# Swapping side chains on a minibinder for ribosomal protein uL29

The starting design is an 82-residue minibinder that lays its first and third helices against a mostly helical face of archaeal uL29, a protein of the large ribosomal subunit. Every structure and outcome described here is a computational prediction, and none comes from an assay.

Target sequence: MPILRMSQIREMSREDQERRLEEFRTELSKVKTMIKAGGSIENPGRVKALKKTIARVLTVMREEELAS

Starting binder sequence: MSKSEREEIAIKAANIVNGLFDEIIAVARERIGEPSGQREIYRLLERIRRVLDVAGPEDDLTREWMESLRRIKRFLERLIAQ

The predicted pose of the binder on its target:
Amino acid sequence: MPILRMSQIREMSREDQERRLEEFRTELSKVKTMIKAGGSIENPGRVKALKKTIARVLTVMREEELAS
Amino acid sequence: MSKSEREEIAIKAANIVNGLFDEIIAVARERIGEPSGQREIYRLLERIRRVLDVAGPEDDLTREWMESLRRIKRFLERLIAQ
């Protein structure tokens, strides 16, 4: 199951999209830091899921910018 | 192909699509009414068509980005027809 689908992101306000993007970027940074520190890798697919979700948010934001 | 490898391919496809959007936004904001800008939009439409031709309709990992690319293609086609 993806964290967010593009359809869900399109239903958000721009302000909500920006907030969620920052949350995902922060979480990705934290996960990468934990891996570098030798921490446990509880969910190795989490990094890729976060990367895809960030990409989805960015795509929708660009889509809406162009149509504006 | 492993699940992890499929995920990496999806991320690469997303990056390609987002790069195309950045190019399109740059041209549309600055040069849509100029001959050079219109030629560049036509070139970008051809790149979009080629990407869509390569994409399989049953590839769930990239489907969302291909659908988004089709939306932008239709928008650009309407824009230059005006």

The binder's first helix runs from the target's K48 and K52, past T59 and R62, to E65 and L66. Its third helix meets the target's M6, R56, E63 and L66. Each candidate is built on the best design so far and compared with it, and every swap is in the binder.

## I72R

The binder's I72, on the third helix, rests against the target's E63 and L66. How does arginine fare here?

It is predicted to destabilize the complex greatly, and no reliable pose emerges. Although arginine could pair with E63, its long, charged side chain probably fits badly beside the nonpolar L66.

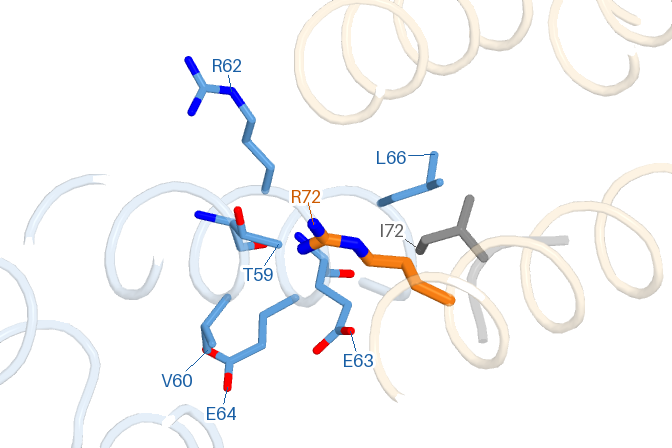
I72R laid onto the earlier pose, with the old side chain in gray, the new in orange, and target residues including E63 and L66 in blue. Throughout, dashed lines are the polar contacts of just the one model drawn; the discussion ignores those that don't recur across predictions.

## I72L

What if the same isoleucine, next to the target's E63 and L66, becomes leucine?

Computed binding goes up, and I72L is carried forward. L72 only grazes L66, while the binder's F21 trades the target's T59 for L66. Moving the side chain's branch point may let its neighbors settle more comfortably.

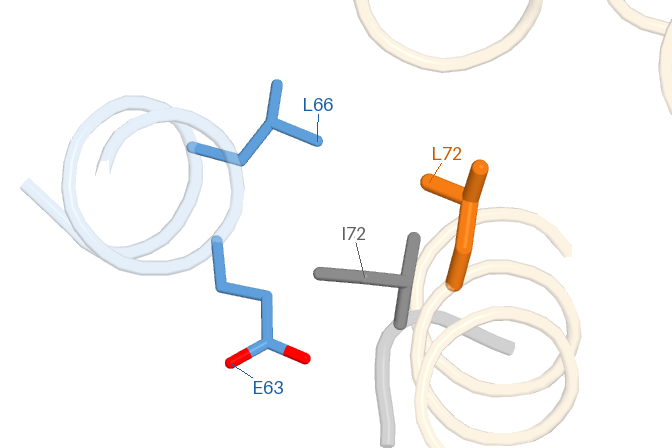
I72L beside the target's E63 and L66.

## F21I

On the first helix, the binder's F21 now touches the target's R62, E63 and L66. What does exchanging its ring for isoleucine do?

This candidate is a poorer predicted binder and is set aside. I21 reaches R62 and L66 but not E63, and contacts around the target's K48 rearrange. With these neighbors, the smaller side chain may leave space unfilled.

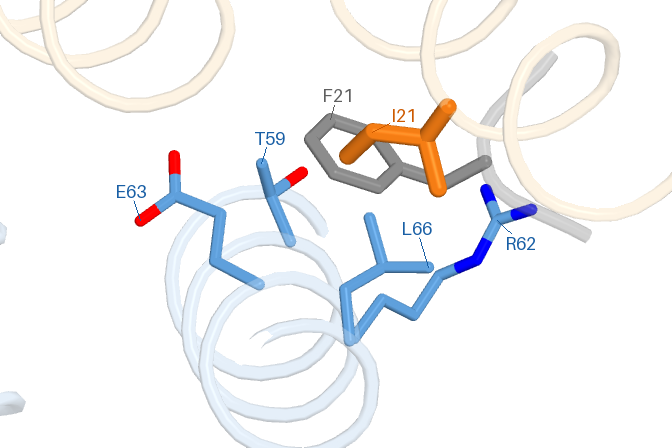
F21I with the target's T59, R62, E63 and L66.

## W65Y

The binder's W65, on the third helix, lies across the target's M6, K52, A55, R56 and T59 and hydrogen-bonds to T59. How does tyrosine compare?

It brings a large predicted loss, and the binder cannot be placed with confidence. Tyrosine is also aromatic and can hydrogen-bond, but its hydroxyl may point somewhere this site cannot accommodate.

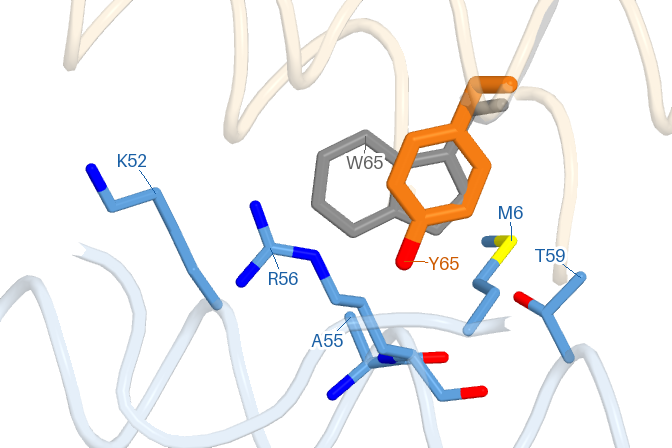
W65Y with the target's M6, K52, A55, R56 and T59.

## I25S

The binder's I25, on the first helix, nestles among the target's R62, E65 and L66. What happens with a small, polar serine?

Computed binding drops sharply. S25 hardly reaches L66, the binder's I24 loses L66, and its R29 loses a salt bridge to the target's E65. Isoleucine's nonpolar bulk seems to support this whole patch.

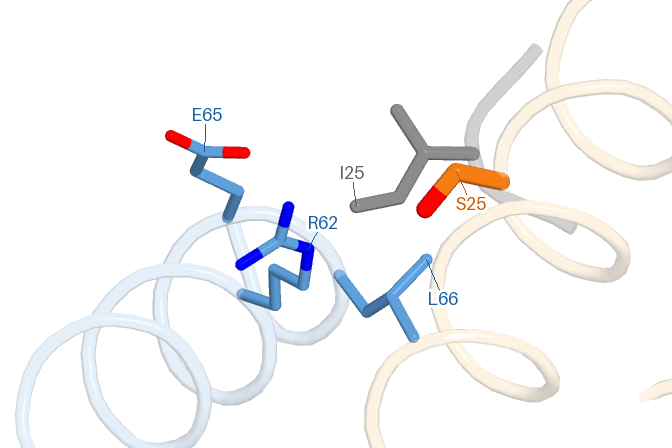
I25S facing the target's R62, E65 and L66.

## F21I/F75I/L76V

The binder's F21 meets the target's R62, E63 and L66. On its third helix, F75 also touches L66, while L76 has no lasting target contact. What follows when all three shrink?

The result is a large predicted gain, making this the best design so far. I21 keeps R62, I75 touches the target's L66 and A67, and V76 brushes L66. Farther away, the binder's D59 and D60 form salt bridges with the target's K52.

F21I alone is unfavorable, so its effect may depend on its neighbors, or the other swaps may outweigh it. The smaller side chains plausibly fit together better around L66, but none can be credited individually.

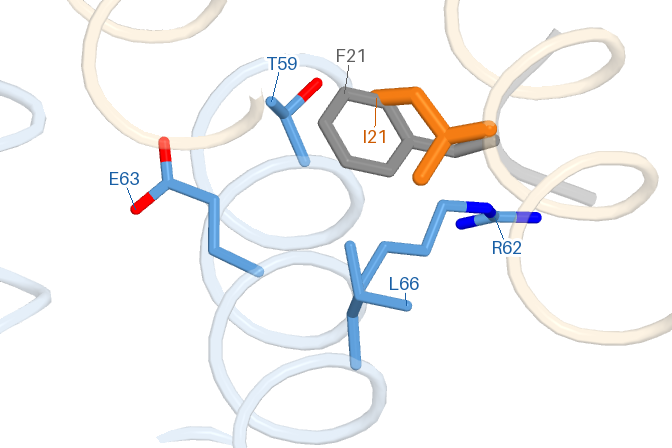
The F21I swap with the target's T59, R62, E63 and L66.

## A26K

The binder's A26 sits on the first helix without a steady partner on the target. Does lysine make a difference?

Computed binding is about the same, so alanine stays. K26 finds no partner either, which probably explains why its charge matters little.

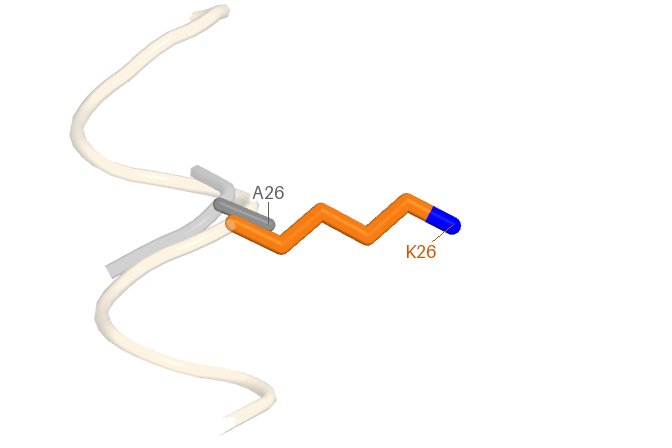
A26K, with no target residue near enough to draw.

## D22Q

On the first helix, the binder's D22 lies against the target's R62 and forms a salt bridge with it. What is the effect of neutral glutamine?

Predicted affinity holds steady, and D22 is retained. Q22 touches R62 without the bridge, while the binder's N18 gains hydrogen bonds to the target's backbone at A55 and T59. These may compensate, or the bridge may contribute little.

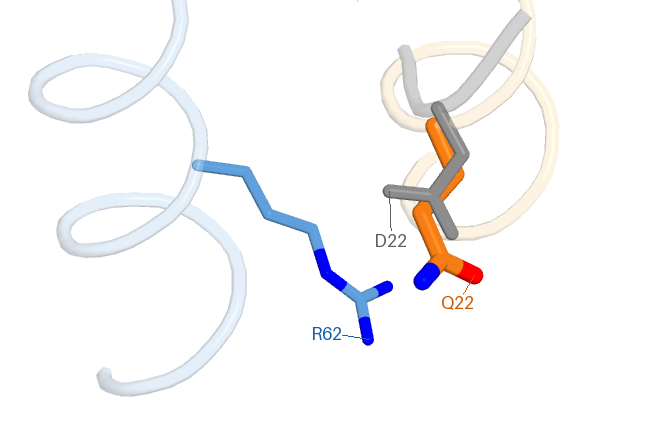
D22Q beside the target's R62.

## A14I/E64W/R78W

The binder's A14, on the first helix, skims the target's A55, and its R78, on the third, skims A67. The binder's E64 touches the target's R5, M6 and R56, with a hydrogen bond to the M6 backbone and a salt bridge to R56. How does the interface respond to bulkier residues at all three positions?

The swaps are expected to reduce affinity greatly, and they yield no dependable pose. Losing E64's polar bonds is a plausible cause, but crowding at any of these positions could contribute.

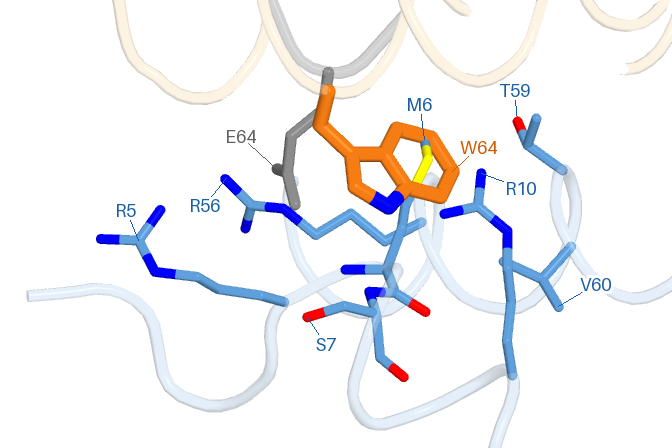
E64W laid onto the earlier pose, near target residues including R5, M6 and R56.

## R29D

The binder's R29, on the first helix, forms a salt bridge with the target's E65. What comes of putting aspartate there?

The candidate is a far poorer predicted binder, with no trustworthy placement on the target. Aspartate would bring a negative charge close to E65, so repulsion is a likely reason.

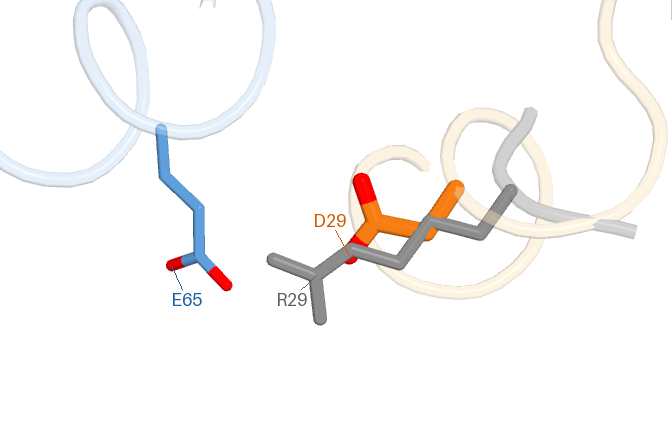
R29D laid onto the earlier pose, beside the target's E65.

## E7M

Early in the first helix, the binder's E7 touches the target's K48 and pairs with the charge of K52. How does methionine do?

Computed binding is essentially unchanged, and E7 stays. M7 still touches K48, but both this position and the binder's D60 lose their bridges to K52, suggesting that those pairings are dispensable.

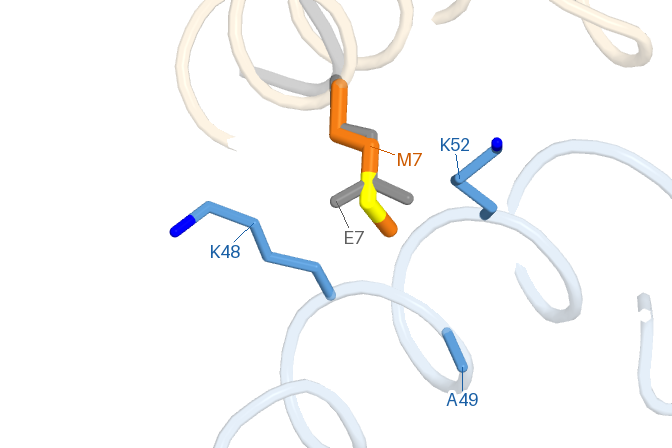
E7M with the target's K48, A49 and K52.

## R29A

What if the binder's R29, still paired with the target's E65, is trimmed to alanine?

There is no clear predicted gain or loss, so R29 remains. A29 makes no steady target contact. The salt bridge therefore seems optional, which supports reading the aspartate result as a cost of added negative charge.

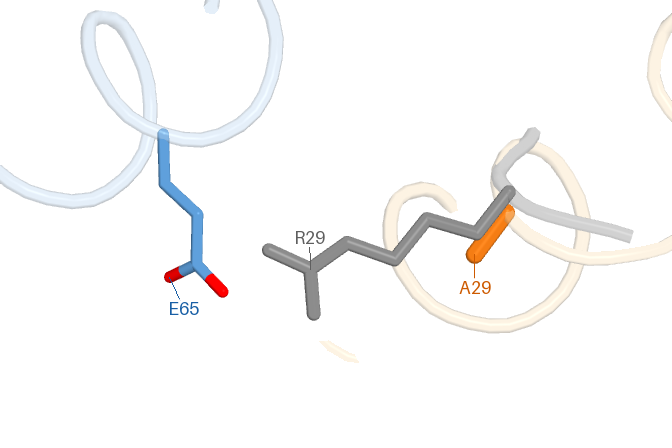
R29A near the target's E65.

## W65G

In the best design so far, the binder's W65 covers the target's M6, A55 and T59 and hydrogen-bonds to T59. What happens when glycine removes the side chain altogether?

The swap is predicted to stabilize the complex and is carried forward. G65 has only a glancing contact with M6. The binder's N18 gains the target's L58, while its E64 loses the target's R5.

The contacts do not explain this well. Removing the ring may let the helices settle, whereas tyrosine keeps a bulky ring without tryptophan's particular fit. The two swaps are also made in different designs, which limits the comparison.

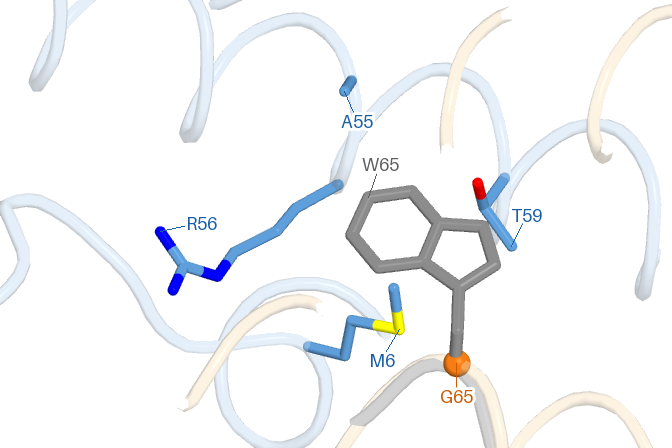
W65G with the target's M6, A55, R56 and T59.

## I21D

The binder's I21 leans on the target's R62. How does aspartate fare beside that arginine?

Computed binding falls steeply, and no convincing pose is found. A salt bridge is conceivable, but the target's E63, E65 and L66 are also near. Aspartate probably pays heavily for shedding water among acidic and nonpolar neighbors.

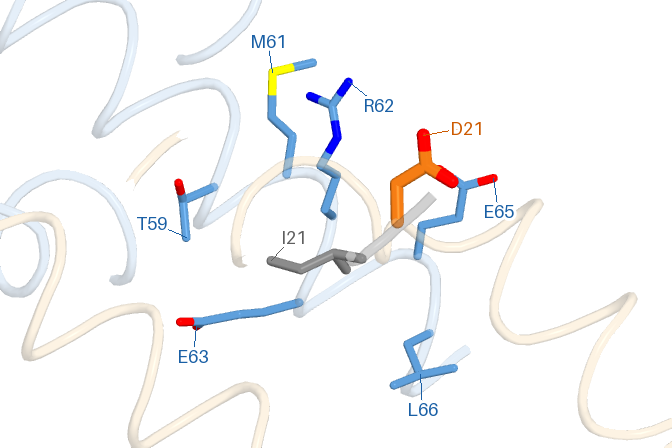
I21D laid onto the earlier pose, among target residues including R62, E63, E65 and L66.

## D59N/L61K/R71Y

The binder's loop residue D59 forms a salt bridge with the target's K52. On its third helix, L61 rests on the target's K52 and R56, and R71 sits against the like-charged target residue R10. What is the net effect of asparagine, lysine and tyrosine, respectively?

Together they are predicted to destabilize the complex severely, leaving the pose uncertain. Removing an acid and adding lysine beside K52 and R56 may outweigh any relief near R10, though the swaps cannot be judged separately.

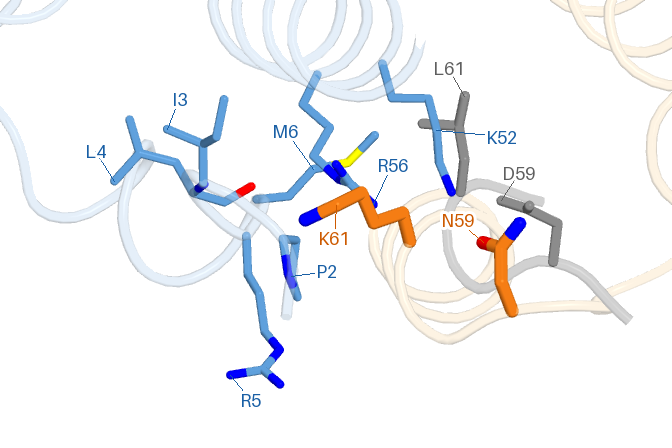
L61K and D59N laid onto the earlier pose, with target residues including M6, K52 and R56.

## N18W

Midway along the first helix, the binder's N18 touches the target's L58, T59 and R62, with hydrogen bonds to T59 and R62. What does tryptophan do here?

It is expected to reduce affinity, so N18 stays. W18 touches L58 and R62 without those hydrogen bonds, and the binder's E64 loses its bond to the target's M6 backbone. A compact polar residue appears better suited to this spot.

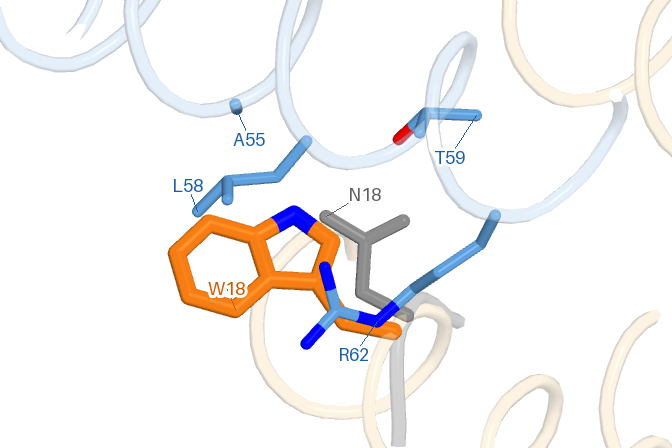
N18W with the target's A55, L58, T59 and R62.

## R6E

The binder's R6, near the start of the first helix, has no persistent target contact. Does reversing its charge matter?

Predicted binding stays level, and the swap is not kept. E6 also stays clear of the target, probably explaining the tolerance, although the binder's E64 loses its hydrogen bond to the target's M6.

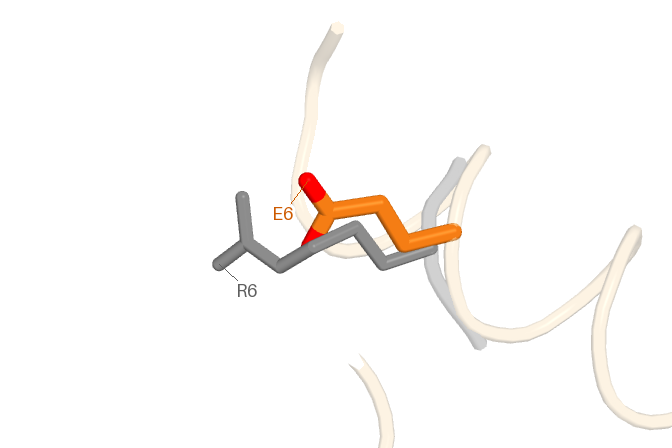
R6E, with no target residue close enough to show.

## E64K

On the third helix, the binder's E64 hydrogen-bonds to the target's M6 backbone and forms a salt bridge with R56. What does a charge reversal do here?

It causes a large predicted loss, with no reliable pose. Lysine cannot accept that hydrogen bond and would probably repel R56. Since R6E loses the same bond at little cost, charge seems the likelier cause.

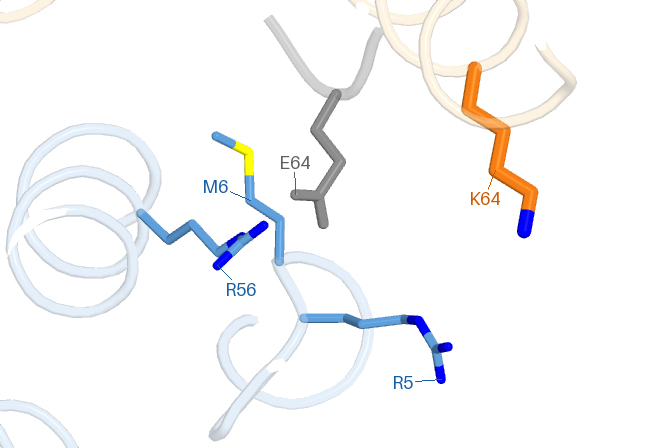
E64K laid onto the earlier pose, beside the target's R5, M6 and R56.

## The resulting design and what uL29 wants

The best design overall carries F21I/W65G/I72L/F75I/L76V and is a far better predicted binder than the start, with a confidently modelled interface.

Final sequence: MSKSEREEIAIKAANIVNGLIDEIIAVARERIGEPSGQREIYRLLERIRRVLDVAGPEDDLTREGMESLRRLKRIVERLIAQ

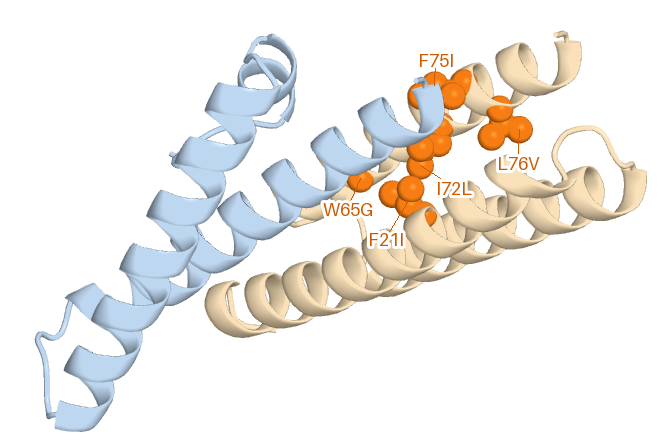
The whole final complex, with the target pale blue, the binder pale orange, and side chains that differ from the start as orange spheres.

The predictions favor a nonpolar patch of medium-sized side chains against the target's stretch from R62 to A67, supplied by the binder's I21, I24, I25, L72, I75 and L79. These are best judged as a group, since isoleucine at 21 is favored only in combination with other swaps. Aspartate at 21, serine at 25 and arginine at 72 all carry large predicted costs.

Beside that patch, the predictions favor a compact hydrogen-bonding residue at binder position 18, facing the target's T59, and an acid at position 64, facing the target's R56. The binder's D59, D60 and L61 add acidic and nonpolar partners for the target's K52 and R56, where positive charge appears unwelcome. Position 65 needs no large side chain: glycine is favored in the final setting, while tyrosine is strongly disfavored in an earlier one.

The salt bridges from binder positions 7, 22 and 29 can each be removed with little predicted effect, and positions 6 and 26 tolerate the swaps tried. The predictions favor avoiding an acid opposite the target's E65, or a base opposite its R56, far more than preserving every charge pair.